Designing a minibinder against a DUF1579 domain-containing protein

How do you cover a surface that is oily in one place and charged right next door? That is the problem at this site on a DUF1579 domain-containing protein from Betaproteobacteria. Its strands and loops offer leucine, isoleucine and tyrosine alongside arginines and exposed backbone, and a binder has to bury the greasy parts without leaving polar groups stranded. All the structures and outcomes here come from computation, not from experiment.

Here is the target: MKLSSIVLASVFAAVSPTAQAQMPESPAVLVAKQRDAMAQFSYLEGVWRGTAWTLDATGKRLEMTQTERIGPFLEGTVRMIEGRGYMADGSLGFHALGVLSHDLAKKTWSLRSWGQGRGGEFPFTPTTDGYVWTTPAGPNATIRYTAVFKGDTWREIAEYVAEGRAARQIFEMNLMRVSATTWPEDGAVLLK

And here is our starting binder, a helical protein of 63 residues: MTDKEKLQAFLAKKYKELAGYDEEEGYFAFLEVFFDMEDYGLTFEEAKKKTLKAHKRIIEASK

Here is the predicted structure of the unmutated complex.
């Protein structure tokens, strides 16, 4: 009898919505959620150097020294990525900036990039030991970038992928981490 | 010049003229032609014609 009455009273209390469930999330809560979604990418951070090749417009491998500089910005809610490809003569043959971020509404990651007079935002998918990201490659194909990390080693390949044909490799880089990142502190304009 | 070098020179000139320095689209057209020649045994002229037809916005911009 008494337990039945208590249970009935508890049912009325349990169905009440809370005002907090209807309020917009604060900036601090949004930043925390974004940081949590990005935490898995801390392994990217650092200064990296190694070799790369790309298939040039004559069908030959163009060899480069590749560098990547990667650090957390905006309280770890994004990763900033600067890639450089140096030609054998020391000239800068490739230069790009990327921002890796998370869309809280879609629960997906993307790489927004600029370089060589181009830019875009592209799907970015974490894997067990690295990532996959893709870009359009004309009307009928994509370029698929696949990366594998092992400790301080970073291998990435790019493949031309079209329906009805085998994937064809057009790029590879093999990098080593040479130091920790100095970002975001390096070059920051401080209060004093 | 090799067939690959002739293609590169043609596409680099053609796509720059058509797309106003859209070298990325020119490179992707090159990859398609290059791999069509290797994978399907197409001649350069066959692969070029196929690729330019598939990239119709570039072709239409040349008019």
């Amino acid at each position: 009898m008494k337990l039945s009455s208590i249970v009935l009273a508890s049912v009325f209390a349990a169905v009440s919505p809370t005002a907090q469930a209807q309020m917009p999330e604060s900036p601090a809560v949004l930043v925390a959620k974004q940081r949590d979604a990005m935490a898995q990418f801390s392994y990217l951070e650092g200064v990296w150097r190694g070799t790369a090749w790309t298939l040039d417009a004559t069908g030959k491998r163009l060899e480069m020294t590749q560098t990547e500089r990667i650090g957390p910005f905006l309280e770890g809610t994004v990763r900033m990525i600067e890639g450089r490809g140096y030609m054998a003569d020391g000239s800068l043959g490739f230069h790009a900036l990327g921002v890796l971020s998370h869309d809280l509404a879609k629960k997906t990651w993307s790489l927004r990039s600029w370089g060589q007079g181009r830019g875009g935002e592209f799907p970015f998918t974490p894997t067990t030991d690295g990532y996959v990201w893709t870009t359009p490659a004309g009307p009928n194909a994509t370029i698929r970038y696949t990366a594998v990390f092992k400790g301080d080693t970073w291998r990435e390949i790019a493949e031309y992928v079209a329906e009805g044909r085998a994937a064809r490799q057009i790029f590879e880089m093999n990098l080593m981490r040479v130091s920790a990142t100095t970002w975001p502190e390096d070059g920051a304009v401080l209060l004093k | 010049m090799t067939d690959k070098e002739k293609l590169q020179a043609f596409l680099a000139k053609k796509y720059k003229e058509l797309a106003g320095y859209d070298e990325e689209e020119g490179y992707f057209a090159f990859l398609e032609v290059f791999f069509d020649m290797e994978d399907y045994g197409l001649t350069f002229e066959e692969a070029k014609k196929k690729t330019l037809k598939a990239h119709k916005r570039i072709i239409e911009a040349s008019k």

The binder leads with helix 2. Its Leu31 and Phe35 lie against the target's Tyr160 and Ile170, while its Asp36, Glu38 and Asp39 pair with the target's Arg165 and Arg168. Binder residues Gln8, Tyr27, Phe30 and Phe34 meet the target stretch from Leu55 to Gly59. Each candidate is built on the best design so far, which we call the template, and is compared with it. Edits are always to the binder.

1. We begin with Glu24 to Asp, Phe35 to Asn and Glu38 to Gln, all in helix 2. This candidate ranks far worse. In the template, Glu24 rests on the target's Arg118, Glu38 pairs with Arg168, and Phe35 covers Leu55, Tyr160, Arg168 and Ile170. The candidate has no reliable placement, so we have no new contacts to inspect. A small amide is plausibly a poor cover for that oily patch, but a salt bridge is given up too. We keep the template.

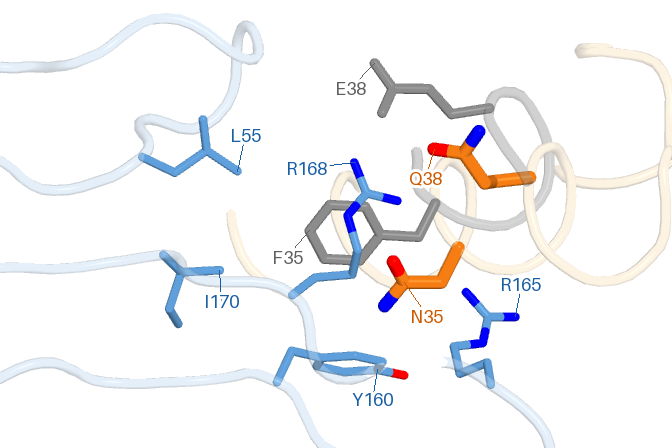
Phe35 to Asn and Glu38 to Gln, laid onto the template's pose near target Leu55, Tyr160, Arg168 and Ile170, with old side chains gray, new ones orange and target residues blue. Here and below, any dashes link polar atoms that lie close in one sampled model; only those that persist from model to model count as bonds in the text.

2. Next come Gln8 to Phe in helix 1, and Leu31 to Glu and Phe35 to Gln in helix 2. The combination is predicted to be very harmful, and we leave it behind. Gln8 had touched the target's Thr58, while Leu31 and Phe35 shared Tyr160 and Ile170. Again the binding geometry is uncertain. Burying a charge and an amide where hydrocarbon used to sit is a likely cost, though we cannot divide the blame.

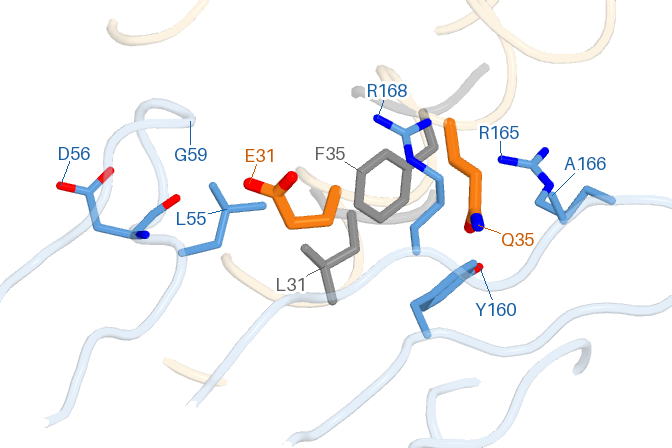
Phe35 to Gln and Leu31 to Glu, laid onto the template's pose near target Leu55, Tyr160, Arg165 and Arg168.

3. Now take Tyr15 to Phe in helix 1, with Glu32 to Ser and Phe35 to Val in helix 2. The candidate ranks better. Position 15, previously without a steady contact, now grazes the target's Ala57, and Ser32 brushes Tyr160 much as Glu32 did. Val35 sits against Tyr160, Arg165 and Arg168 but no longer reaches Leu55 or Ile170. Binder Phe30 picks up Leu55, while the salt bridges from Glu38 to Arg168 and from Asp39 to Arg165 disappear. These mixed changes do not explain the gain, although a smaller nonpolar residue at 35 seems workable. All three edits enter the template.

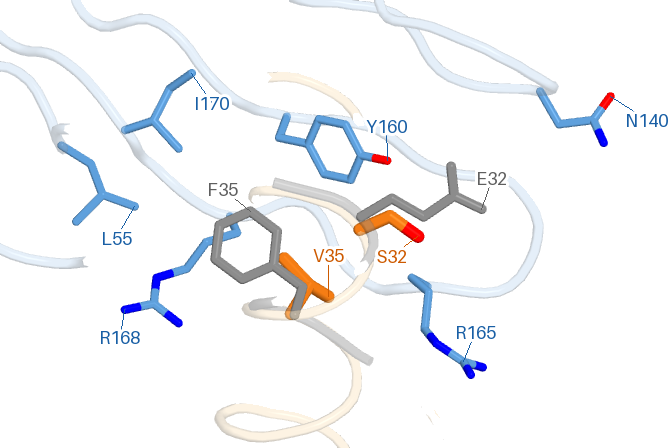
Phe35 to Val and Glu32 to Ser, with target Leu55, Asn140, Tyr160, Arg165, Arg168 and Ile170.

4. Ser32 to Glu and Met37 to Phe, both in helix 2, are together predicted to be helpful. Where serine only skimmed the target's Tyr160, the restored glutamate forms a salt bridge with Arg165, which it did not do in the starting design. Position 37 has no lasting target contact before or after. Elsewhere, binder Gln8, Leu11 and Phe28 settle against Lys60, Thr58 and Ile143, respectively, while Phe30 leaves Leu55 and Ala57. The charge pair is an attractive explanation, but Phe37 could be acting indirectly. We carry both forward.

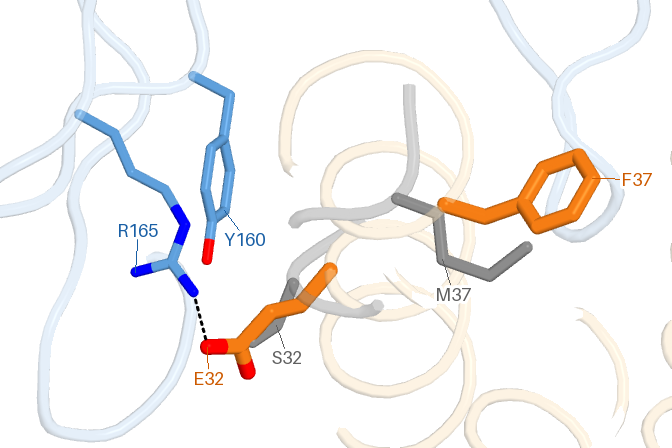
Ser32 to Glu and Met37 to Phe, with target Tyr160 and Arg165.

5. Here is a single edit, Val35 to Phe, and it ranks better. In the current template, valine makes only a glancing contact with the target's Arg168. The ring spans Leu55, Tyr160, Arg168 and Ile170, presumably filling space that valine leaves open. Binder Leu31 gives up Tyr160 and Ile170, while Phe28 gains contact with Tyr160 and Glu32 hydrogen-bonds to it. Notice that valine was part of an improved candidate, yet loses the direct comparison. Phe35 goes into the template.

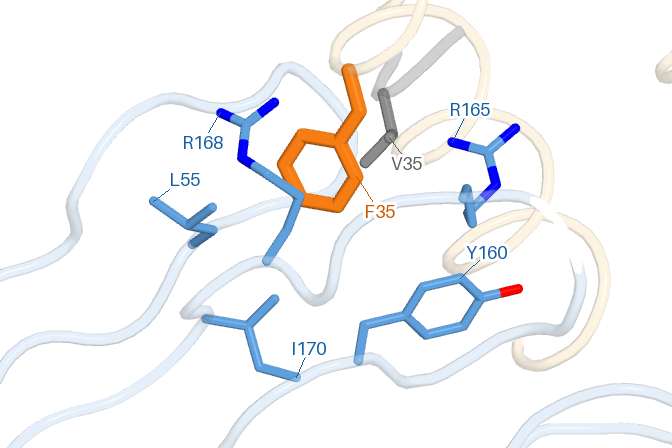
Val35 to Phe, with target Leu55, Tyr160, Arg165, Arg168 and Ile170.

6. With Leu11 to Lys in helix 1 and Phe30 to Leu in helix 2, the design ranks far worse. Lys11 keeps leucine's contact with the target's Thr58 and adds a hydrogen bond to the backbone of Ala57. Position 30 grazes Ala57 either way. Meanwhile, binder Gln8 loses its hydrogen bond to Thr58 and its contact with Lys60, and Phe35 slips off Ile170. Perhaps the two hydrophobic residues help the helices sit together, since the contacts alone hardly account for so large a drop. The template stands.

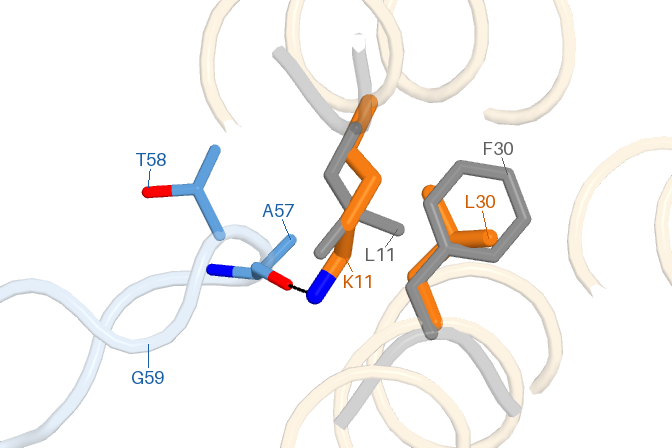
Leu11 to Lys and Phe30 to Leu, with target Ala57, Thr58 and Gly59.

7. What about Leu11 to Ala with Phe35 to Lys? The pair is predicted to be very harmful, and neither edit is kept. No dependable pose emerges. Alanine would offer the target's Thr58 less surface than leucine does, and lysine would bring a positive charge onto the oily patch beside Arg168. Either could contribute.

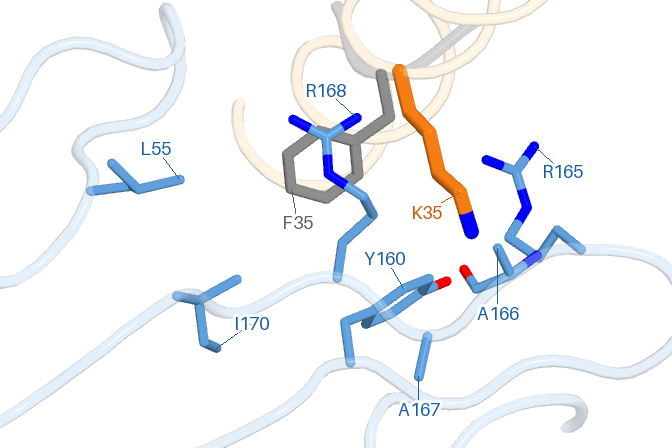
Phe35 to Lys, laid onto the template's pose near target Leu55, Tyr160, Arg165, Arg168 and Ile170.

8. Phe34 to Leu, in helix 2, is predicted to be harmless, with the ranking essentially unchanged. The ring lay on the target's Thr58 and Gly59, and leucine keeps only Gly59. Further along, binder Asp39 leans on Arg168, and Tyr40 meets Arg165 and hydrogen-bonds to the backbone of Ala166. An aromatic ring looks optional at 34, but with no gain the template stays.

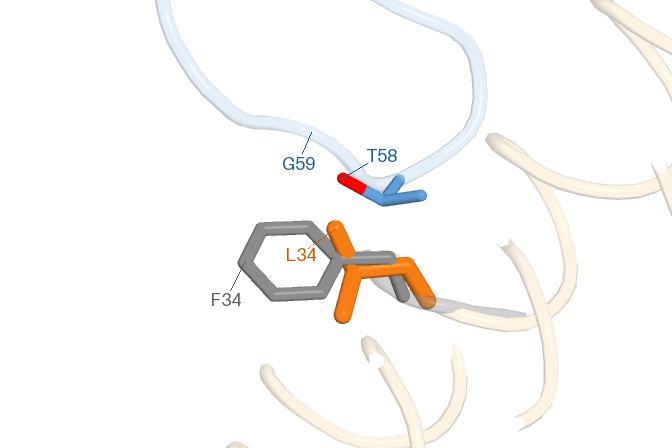
Phe34 to Leu, with target Thr58 and Gly59.

9. Leu11 to Met ranks about level with the template. Both side chains rest on the target's Thr58, so a flexible nonpolar residue of similar size apparently does the same job. We stay with leucine.

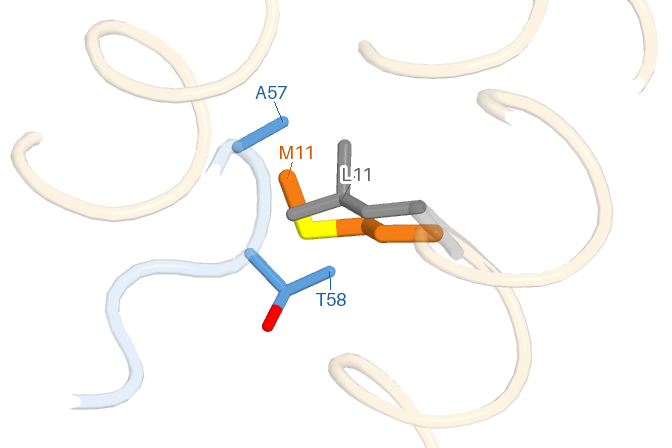
Leu11 to Met, with target Ala57 and Thr58.

10. For Asp39 to Tyr, in helix 2, the prediction is harmless, neither better nor worse. A salt bridge with the target's Arg168 becomes a packing contact, and binder Glu38 loses its bridge to that arginine too. Tyr40 gains contacts with Arg165 and the backbone of Ala166, while binder Lys50 comes close to the like-charged Arg165. The new packing may offset the lost charge pairs. The template keeps Asp39.

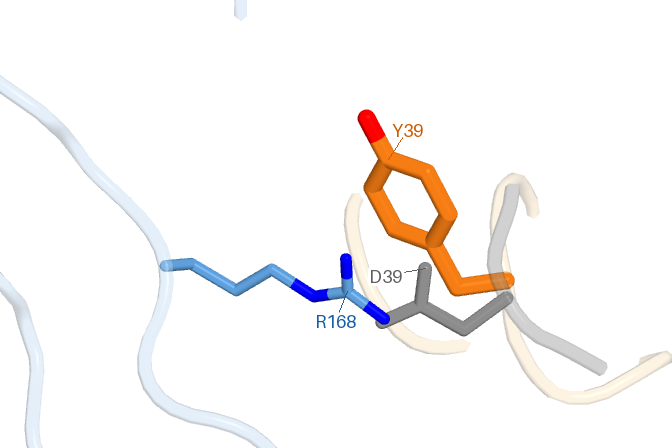
Asp39 to Tyr, with target Arg168.

11. Phe34 to Ser also ranks about the same. In place of a ring lying on the target's Thr58 and Gly59, we get a hydrogen bond to the Thr58 backbone. Binder Gln8 loses its own bond to that backbone, Phe35 loses Ile170, and the backbone of Glu32 gains a bond to Arg165. Position 34 seems able to serve this loop through either packing or polar contact. The template is unchanged.

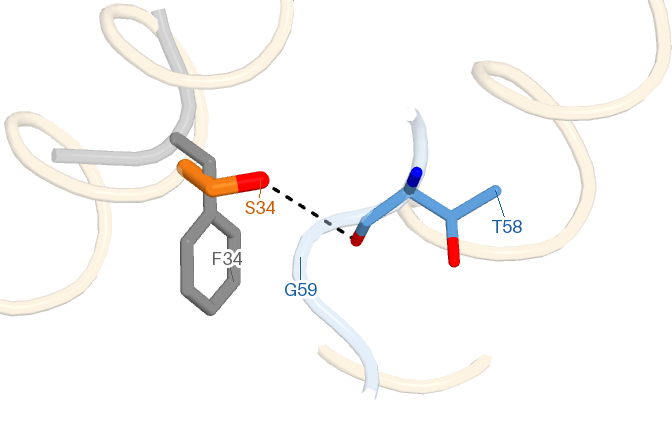
Phe34 to Ser, with target Thr58 and Gly59.

12. We turn to Tyr27 to Phe and Phe34 to Gln, both in helix 2, which together rank far worse. Phe27 still lies against the target's Asp56 and Ala57, but without the hydroxyl, the hydrogen bond to the Leu55 backbone is gone. Gln34 retains only Thr58, and binder Gln8 loses its bond to that residue. Since position 34 accepts leucine and serine, suspicion falls on the missing hydroxyl, though glutamine is not tested alone. Both edits are dropped.

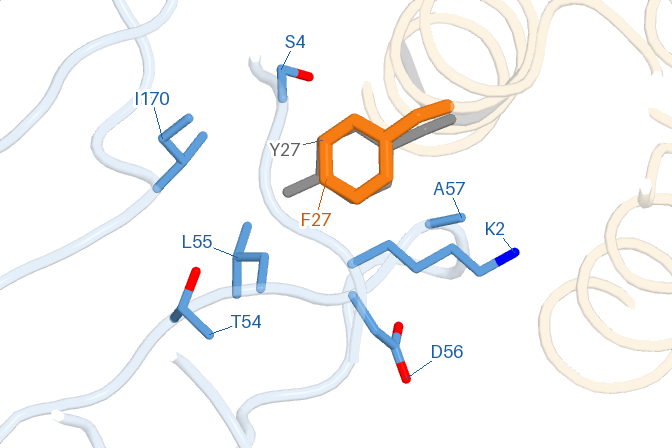
Tyr27 to Phe, with target Thr54, Leu55, Asp56 and Ala57 among the residues drawn.

13. Tyr27 to Met with Asp36 to Glu is predicted to be harmful. Methionine touches the target's Ala57 but loses Asp56 and the hydrogen bond to Leu55. Glu36 only brushes Arg165, where aspartate made a salt bridge. Binder Asp39 takes up that pairing and Asp22 pairs with Arg118, evidently without making up the difference. The result fits a role for the tyrosine, but the longer acid may share the cost. We keep the template.

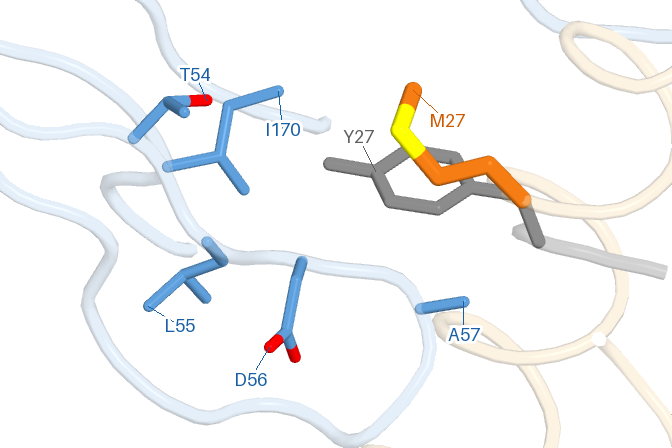
Tyr27 to Met, with target Thr54, Leu55, Asp56, Ala57 and Ile170.

14. On its own, Gln8 to Ala ranks worse. Glutamine hydrogen-bonds to the backbone of the target's Thr58 and lies against Thr58 and Lys60, whereas alanine scarcely reaches Thr58. Binder Glu32 also loses packing with Tyr160 and Arg165, while Asp22 gains a bridge to Arg118. Recall that candidate 11 loses the Gln8 hydrogen bond at no net cost, so glutamine's reach probably matters along with its amide. Gln8 stays.

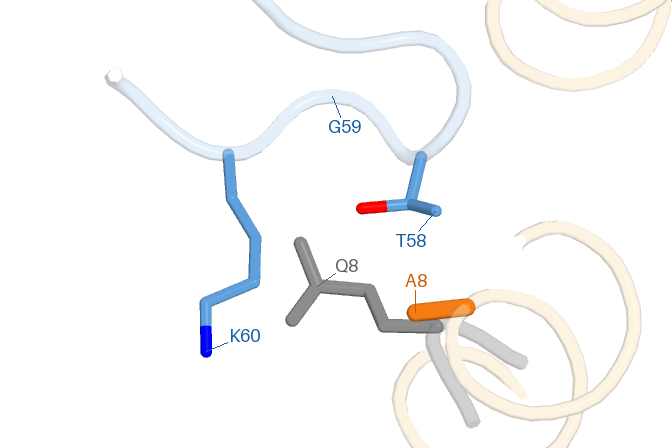
Gln8 to Ala, with target Thr58, Gly59 and Lys60.

15. Now consider Leu31 to Ser, Glu32 to Ala and Glu38 to Lys. The predicted effect is very harmful, so the template remains. Leu31 had covered the target's Leu55, Glu32 had engaged Tyr160 and Arg165, and Glu38 had paired with Arg168. The candidate cannot be placed with confidence. Lost hydrophobic cover, a lost acid and a reversed charge facing arginine are all plausible causes.

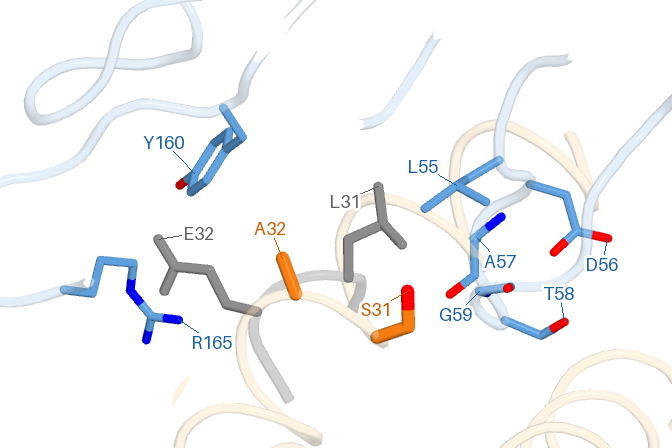
Glu32 to Ala and Leu31 to Ser, laid onto the template's pose near target Leu55, Tyr160 and Arg165.

16. Phe15 to Tyr restores the starting residue and is predicted to be harmless, leaving the ranking about where it was. Either ring sits against the target's Ala57, and the hydroxyl seems to matter little. The template retains Phe15.

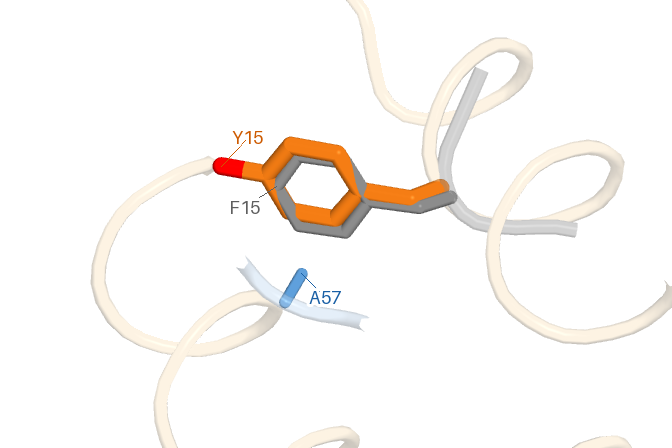
Phe15 to Tyr, with target Ala57.

17. Leu11 to Glu together with Glu32 to Asp ranks far worse, and neither is adopted. There is no trustworthy pose to read. Glutamate would put a charge where leucine meets the target's Thr58, and aspartate may be too short to reach both Tyr160 and Arg165. Serine at 32 once supported a pose, so short reach is unlikely to be the whole story.

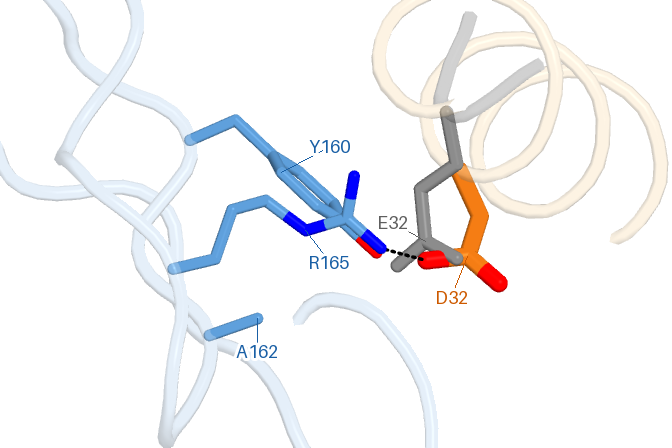
Glu32 to Asp, with target Tyr160, Ala162 and Arg165.

The best design overall is therefore candidate 5: MTDKEKLQAFLAKKFKELAGYDEEEGYFAFLEVFFDFEDYGLTFEEAKKKTLKAHKRIIEASK

It ranks far better than the start, and its interface is predicted with confidence. Yet positions 32 and 35 are back where they began, leaving only Tyr15 to Phe and Met37 to Phe. Because undoing the first makes little difference, the comparison points to Phe37, which has no steady contact with the target. It may support the binder's fold or the seating of its helices, but the contacts do not show how.

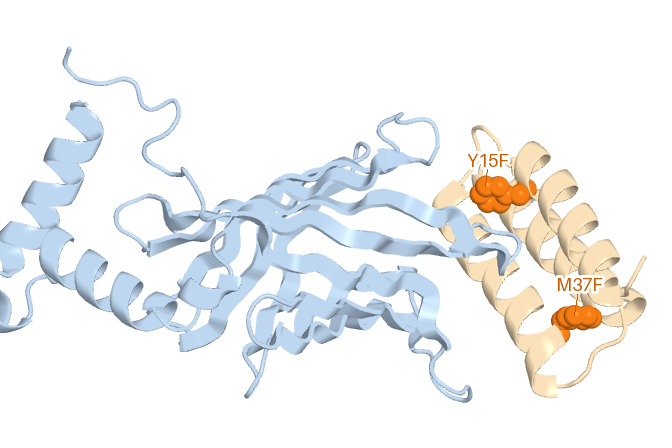
The whole final complex, with the target pale blue, the binder pale orange and the side chains that differ from the start as orange spheres.

So what does this target want? The predictions favor a large hydrophobic ring at binder position 35, over the target's Leu55, Tyr160, Arg168 and Ile170, flanked in the best design by Leu31 and Phe28. Along the target's Leu55 to Lys60 stretch, they favor glutamine at 8, leucine or methionine at 11 and, less certainly, tyrosine at 27 with its hydroxyl on the backbone. Facing the arginines, the favored arrangement has Glu32 and Asp36 at Arg165, and Glu38 and Asp39 at Arg168, though that last pair of salt bridges can be traded for packing. Phe37 is worth keeping behind the interface, and positions 15, 34 and 39 leave room for variation.

The predictions argue against trimming Gln8 to alanine. They also discourage polar or charged residues at 31 and 35, and charges at 11, with the caution that each of those comes only in company with other edits.